Biochemist: The target is the Pathogenicity locus protein from Dyella: MEQFSDWERGCLLDVPGIGLAVVSRLEQIGICTLDQLADAEVDDVLLQISTLLGAACWRTSPQARVAVMLAVALARHSAPLASSR
The starting antibody Fv, numbered sequentially along each chain, is: VH: DVQLQESGPSLVKPSQTLSLTCSVTGDSVSSGFWSWIRKFPGNRLEYMGYVFVEGITVYNPSLKSRISITRDTSKNQYYLDLNSVTTEDTATYYCANGSNSYWGQGTLVTVSA VL: DIVLTQSPATLSVTPGNSVSLSCRASQSVFTQLHWYQQKSHESPRLLIKAASSLASGIPSRFSGSGSGTDFTLSINSVETEDFGMYFCQQSDENPSTFGGGTKLEIK

Structure prediction before any mutation:
Amino acid sequence: MEQFSDWERGCLLDVPGIGLAVVSRLEQIGICTLDQLADAEVDDVLLQISTLLGAACWRTSPQARVAVMLAVALARHSAPLASSR
Amino acid sequence: DVQLQESGPSLVKPSQTLSLTCSVTGDSVSSGFWSWIRKFPGNRLEYMGYVFVEGITVYNPSLKSRISITRDTSKNQYYLDLNSVTTEDTATYYCANGSNSYWGQGTLVTVSA
Amino acid sequence: DIVLTQSPATLSVTPGNSVSLSCRASQSVFTQLHWYQQKSHESPRLLIKAASSLASGIPSRFSGSGSGTDFTLSINSVETEDFGMYFCQQSDENPSTFGGGTKLEIK
């Protein structure tokens, strides 16, 4: 299973409210770069993770929504889209 | 080096709005996140919230109805507004950068009739 | 909210001796636990980031360990400049929270 790089993981975890569990869940649904995360929609991510976990209550957690919103915002603000393609 | 400096009134009356400014040099408030933290008498620290990219704000739920954190990128400043204060809001207020590696000097705000 | 309980509340030590300060979280915060020092009349200073990573400019006599719910700040050979308050902070979940602090004082 692919993971965020050490630098990307550090960027995410530096934001208060984004925890390691959320970062791990992003990886488990196949999001492992900030570029991928920048293309994601918050409600889609919440649905995918809650489906993976079989836990609808996770999708409705205010803490989970805040964490995913912050992660997507970080990714959209900081990702050079660019030439890496 | 990054420097942060709080400014604002030192005395606010109950029911009024506490308004503080953080002036930042050595970094841009347009990127990252910028926090307000307060220390009550008795050494209790409370993380109040922060402003983040794209106009996103994150607040301590205990303050959600009363708190507003905004920024002005042209002045390189960010602000705290706390509405409807009581004497329980008496504290030293700090601004800090996102990594909390740079803090302002702190400003004591007393809420008193 | 995640409650951080610091112990002891006050720790008296003779300079040159080593000490350990405890922070216990009410639920796992993984490694998202940070340590700060605050001396009299100063702003807090970040010592340890993410349980064990020494912050820039902090002397190597400071170290952090732990994960999950139990965390320790260790000061090897305490110096007179180390006296003051020590706080832990978790950033795993909003709202971010601080412990009640440990006062390190001269014996």

Structural biologist: Every structure and binding effect here is a computational prediction, not a measurement.

Biochemist: Does the light-chain F30D design bind more tightly than the starting sequence?

Structural biologist: No, just as tightly, by prediction. In CDR-L1, phenylalanine touches target Leu20 and Ala21, while aspartate reaches only Leu20. The ring seems dispensable, but the parent sequence stays unchanged.

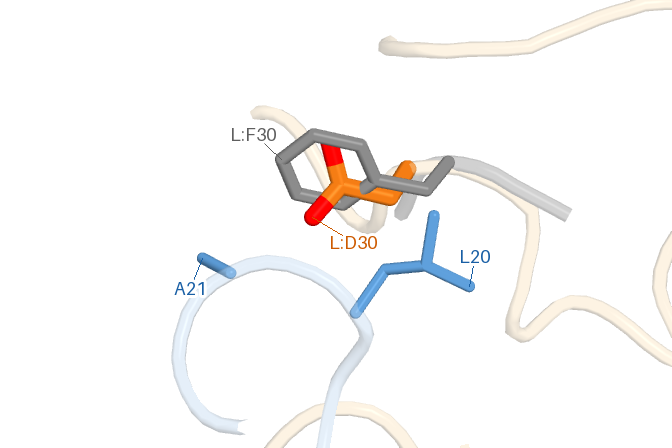
Light-chain F30D, with the old side chain gray, the new one orange, and target Leu20 and Ala21 blue. In every panel, a dashed line is a polar contact in that particular model; the text follows the consensus of the predictions, so the two can differ.

Biochemist: Is it a worse binder after heavy-chain V53I with light-chain Q32I?

Structural biologist: Yes, it is predicted to bind worse. In CDR-H2, Ile53 trades target Ala73 for Leu74, keeping His77. In CDR-L1, Ile32 still touches target Leu13 but cannot make glutamine's hydrogen bond to its backbone, a plausible cost.

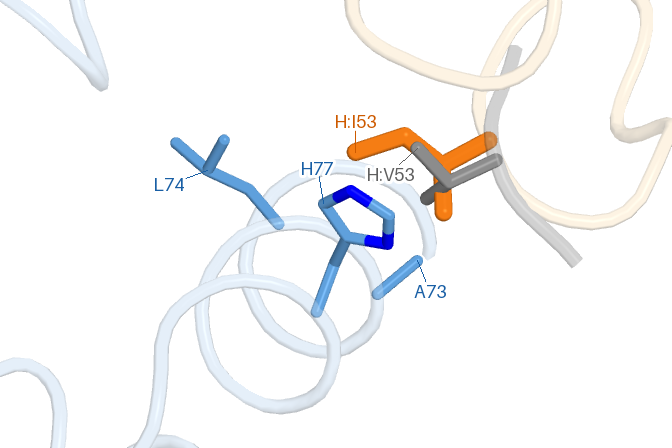
Heavy-chain V53I beside target Ala73, Leu74 and His77.

Biochemist: Should heavy-chain V58I be considered a downgrade?

Structural biologist: No, a predicted upgrade, and it joins the parent sequence. This CDR-H2 position still meets target Leu70, perhaps more snugly with the extra carbon. Light-chain Asn94 also gains a hydrogen bond to the target's Pro16 backbone.

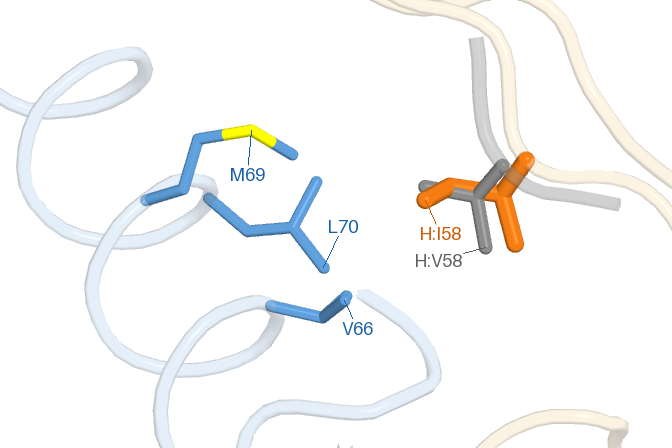
Heavy-chain V58I beside target Val66, Met69 and Leu70.

Biochemist: Tell me whether heavy-chain F33W/S99N affects binding.

Structural biologist: It seems to: predicted binding weakens. Trp33 in CDR-H1 still covers target Asp14, Val15 and Pro16, and CDR-H3 position 99 makes no lasting contact either way. However, heavy-chain Phe52 leaves target Val15 and light-chain Asn94 loses its hydrogen bond, so the larger ring may disturb the fit.

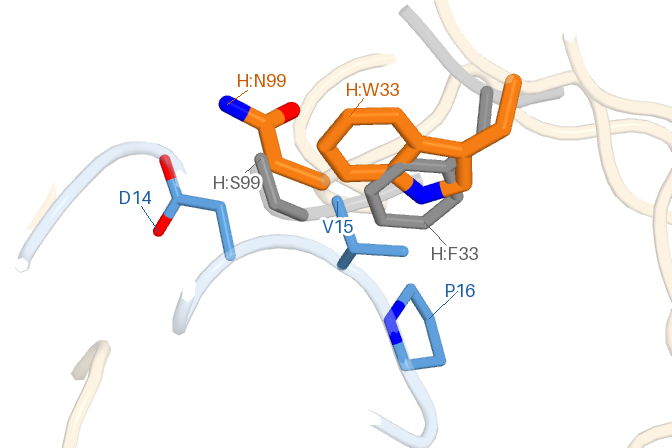
Heavy-chain F33W/S99N with target Asp14, Val15 and Pro16.

Biochemist: Does light-chain F30D/S91T bind more tightly than the parent sequence?

Structural biologist: Yes, more tightly in the prediction, so both substitutions carry forward. Asp30 again keeps only target Leu20. Thr91 in CDR-L3, like serine, rests on target Pro16 and bonds backbone to backbone with Gly17. Since F30D alone is neutral earlier, threonine's methyl probably helps, though the contacts don't show how.

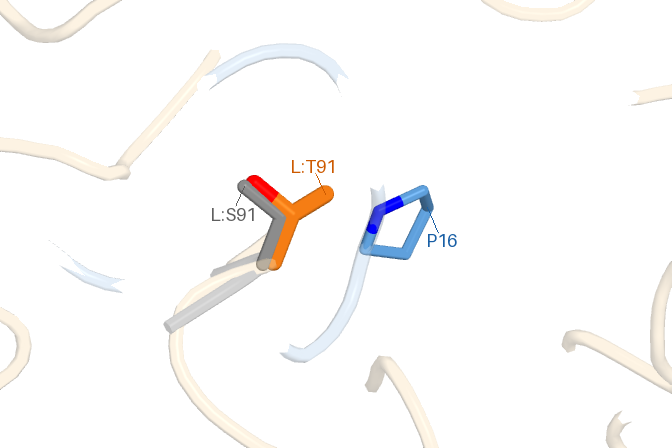
Light-chain S91T beside target Pro16.

Biochemist: Is binding worse after heavy-chain E54H?

Structural biologist: No, it is computed to be about the same. The CDR-H2 glutamate only grazes target Ala73 and His77. Histidine settles against His77, which also gains a hydrogen bond from heavy-chain Ser31, without evident benefit. The parent sequence keeps glutamate.

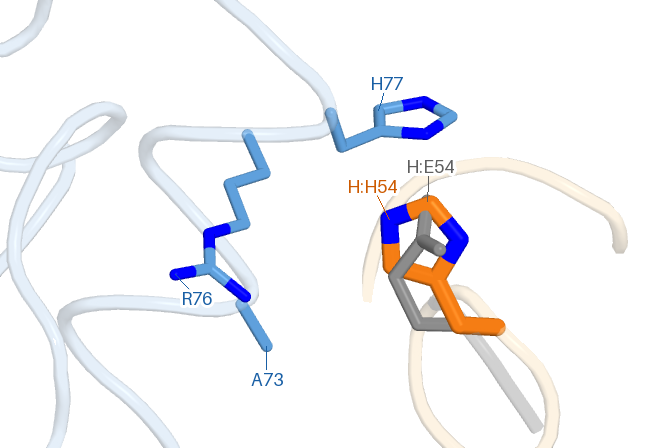
Heavy-chain E54H beside target Ala73, Arg76 and His77.

Biochemist: Is heavy-chain S30N with light-chain D92L a downgrade?

Structural biologist: Yes, a predicted downgrade. Heavy-chain Glu54 and the Asn30 backbone gain hydrogen bonds to target His77, while light-chain Leu92, like aspartate, merely skims the target loop around Gly17. The cost may lie next door in CDR-L3, where Glu93 loses target Gln63 and Asn94 its bond to Pro16.

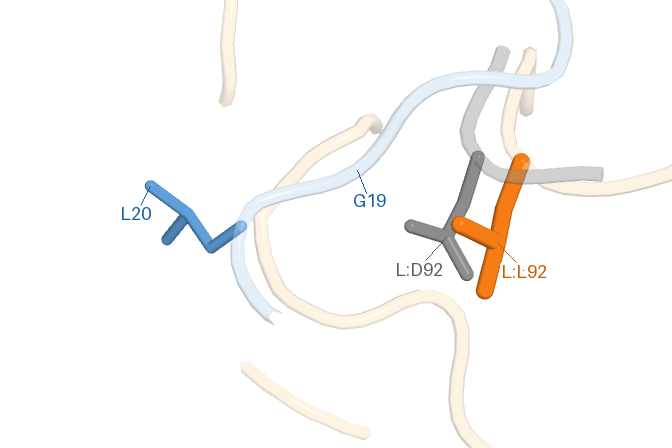
Light-chain D92L beside target Gly19 and Leu20.

Biochemist: Does heavy-chain F33L with light-chain T91R affect binding?

Structural biologist: Apparently: modelled binding weakens. Leu33 keeps target Pro16 but loses Asp14 and Val15. Arg91 keeps the backbone bond but leaves Pro16, whose hydrogen bond from heavy-chain Tyr50 also goes. A long, charged side chain may suit that nonpolar proline poorly, though either substitution could be responsible.

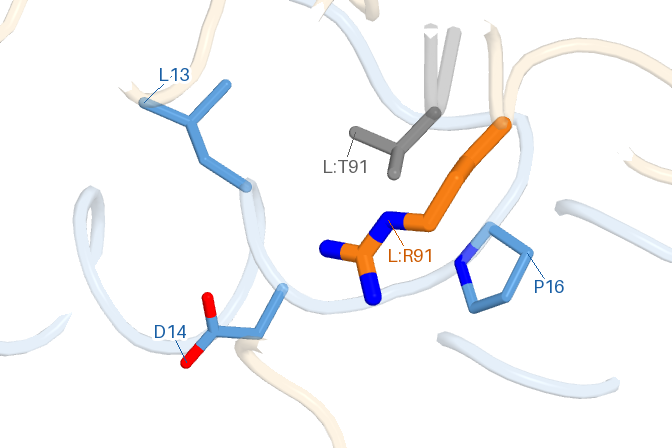
Light-chain T91R beside target Leu13, Asp14 and Pro16.

Biochemist: Does heavy-chain Y50L with light-chain D92Y bind more tightly?

Structural biologist: No, less tightly, by prediction. Lacking tyrosine's hydroxyl and ring, Leu50 in CDR-H2 loses the hydrogen bond and most contact with target Pro16. Tyr92 only brushes target Gly17 and Gln63. The binder shifts, perhaps for want of its tyrosine anchor.

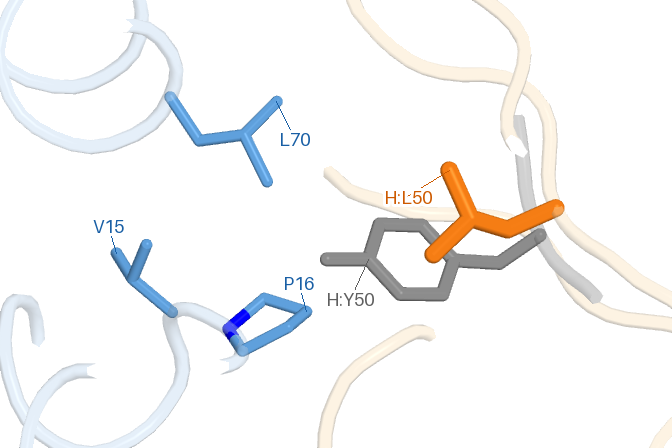
Heavy-chain Y50L beside target Val15, Pro16 and Leu70.

Biochemist: Is it a worse binder after heavy-chain I58W with light-chain E93H?

Structural biologist: Yes, it is predicted to bind far worse. In the parent sequence, Ile58 meets target Leu70 and Glu93 meets target Gln63. This design cannot be placed reliably, so crowding by tryptophan is only a guess.

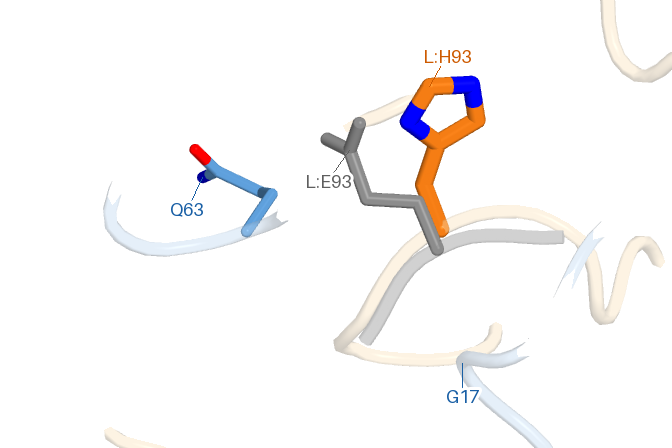
Light-chain E93H, overlaid on the parent sequence's pose, with target Gly17 and Gln63.

Biochemist: Would you call light-chain T91W a downgrade?

Structural biologist: Yes, a computed downgrade. Tryptophan retains threonine's contacts and adds a hydrogen bond to the target's Asp14 backbone. Yet heavy-chain Phe33 loses target Asp14, heavy-chain Tyr50 its bond to Pro16, and heavy-chain Ile56 target Met69. Bulk here seems to unsettle the other chain's grip.

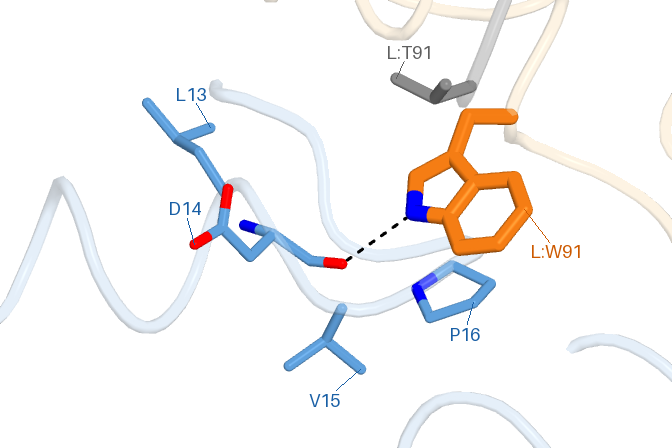
Light-chain T91W beside target Leu13 through Pro16.

Biochemist: Tell me whether heavy-chain F33I with light-chain N94L affects binding.

Structural biologist: It seems to: predicted binding improves, and both enter the parent sequence. Ile33 keeps target Val15 and Pro16, releasing Asp14. Leu94 gives up the hydrogen bond to target Pro16, lies against Pro16 and Gly17, and bonds to Gln63 through its own backbone. Nonpolar enclosure of the proline may explain the pair's gain.

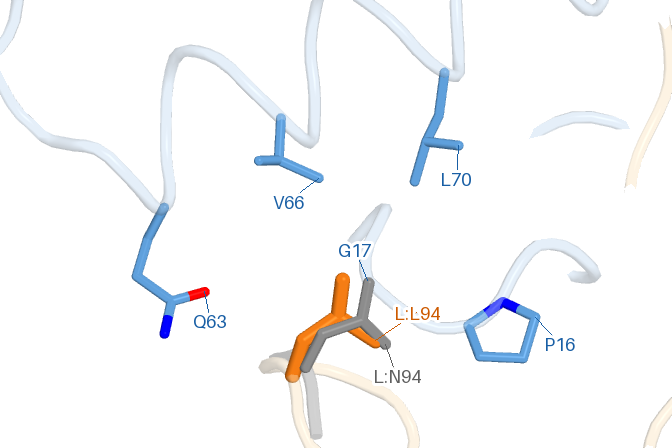
Light-chain N94L beside target Pro16, Gly17 and Gln63.

Biochemist: Does heavy-chain V53Y/G98L bind more tightly?

Structural biologist: No, just as tightly as modelled, so neither is kept. Tyr53 adds target Leu74 to Ala73 and His77. In CDR-H3, Leu98 reaches target Pro16, whereas glycine hardly meets Asp14. More contact need not mean a better interface.

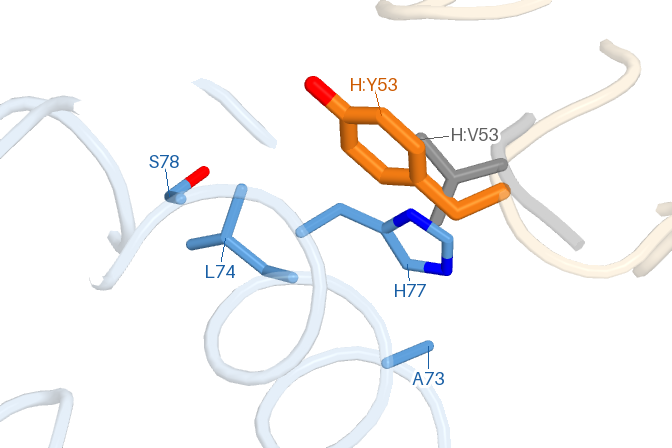
Heavy-chain V53Y beside target Ala73, Leu74 and His77.

Biochemist: Is binding worse after heavy-chain F52W/E54T?

Structural biologist: Yes, far worse in the prediction. The parent sequence's Phe52 nestles among target Val15, Leu70 and Leu74, and its Glu54 now hydrogen-bonds to target His77. Tryptophan may overfill that hydrophobic patch, but there is no trustworthy structure to confirm it.

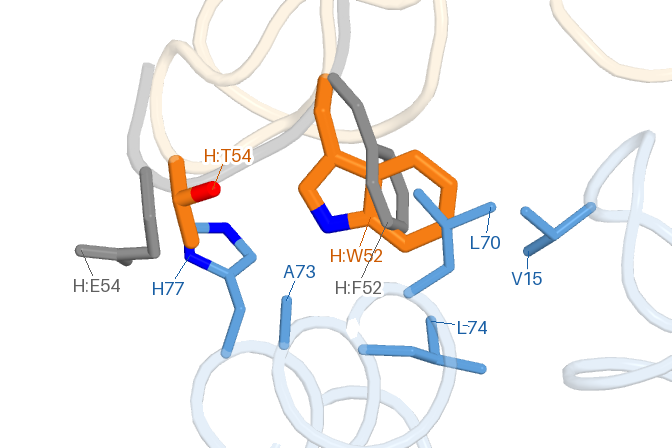
Heavy-chain F52W/E54T, overlaid on the parent sequence's pose, with target Val15, Leu70, Leu74 and His77.

Biochemist: Is heavy-chain V53Y alone a downgrade?

Structural biologist: No, essentially a lateral move by prediction, and valine stays. Tyrosine exchanges target Ala73 for Leu74 and retains His77, suggesting this stretch of helix tolerates different sizes.

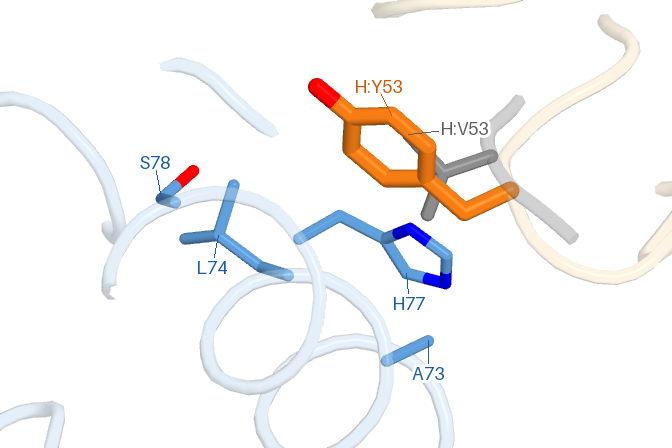
Heavy-chain V53Y with target Ala73, Leu74, His77 and Ser78.

Biochemist: Does heavy-chain F52A with light-chain T91F affect binding?

Structural biologist: It seems to: predicted binding weakens greatly. Ala52 loses target Val15 and Leu74 and scarcely reaches Leu70. Phe91 adds target Asp14, while light-chain Glu93 loses target Gln63. An uncovered hydrophobic patch and bulk at 91 could both contribute.

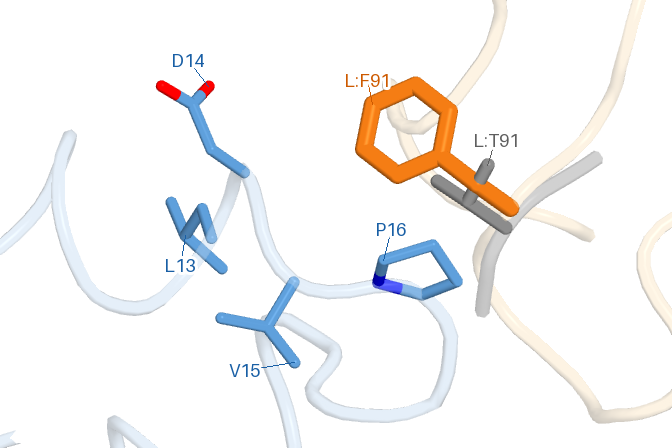
Light-chain T91F beside target Leu13 through Pro16.

Biochemist: Does heavy-chain S31G/F52I bind more tightly?

Structural biologist: No, it is expected to bind just as tightly, and is not kept. Gly31 in CDR-H1 largely relinquishes target His77, and Ile52 holds only target Val15. Heavy-chain Val53 picks up target Leu74, possibly compensating.

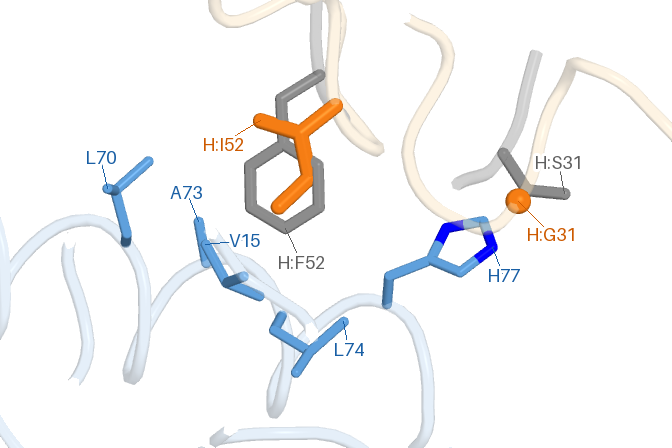
Heavy-chain S31G/F52I beside target Val15, Leu70, Leu74 and His77.

Biochemist: Which design is best overall?

Structural biologist: The one with heavy-chain F33I/V58I and light-chain F30D/S91T/N94L, which has a confidently modelled interface and is predicted to bind far better than the start: VH: DVQLQESGPSLVKPSQTLSLTCSVTGDSVSSGIWSWIRKFPGNRLEYMGYVFVEGITIYNPSLKSRISITRDTSKNQYYLDLNSVTTEDTATYYCANGSNSYWGQGTLVTVSA VL: DIVLTQSPATLSVTPGNSVSLSCRASQSVDTQLHWYQQKSHESPRLLIKAASSLASGIPSRFSGSGSGTDFTLSINSVETEDFGMYFCQQTDELPSTFGGGTKLEIK

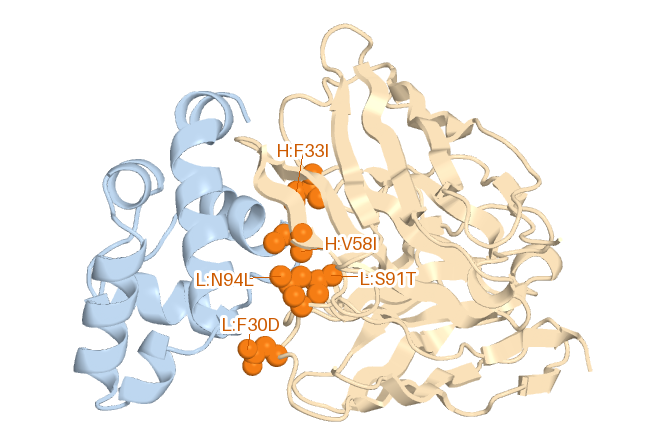
The final complex, with the target pale blue, the binder pale orange and substituted side chains as orange spheres.

Biochemist: What does this target want from a binder?

Structural biologist: The predictions favor enclosing the target's Pro16 loop with moderately sized side chains: heavy-chain Ile33 and light-chain Thr91 and Leu94. They favor keeping the hydrogen bonds from heavy-chain Tyr50 and light-chain Gln32 to the target backbone, and the best design retains light-chain Lys49's salt bridge to target Asp14.

On the target helix, Met69, Leu70 and Leu74 suit hydrophobic partners: heavy-chain Ile56, Ile58 and Phe52, with isoleucine apparently tolerated at 52. Extra contacts near target His77 bring no clear predicted gain.

The predictions disfavor bulk at light-chain 91. Tryptophan at heavy-chain 33, 52 or 58 and alanine at 52 also look risky, though that evidence comes only from paired substitutions.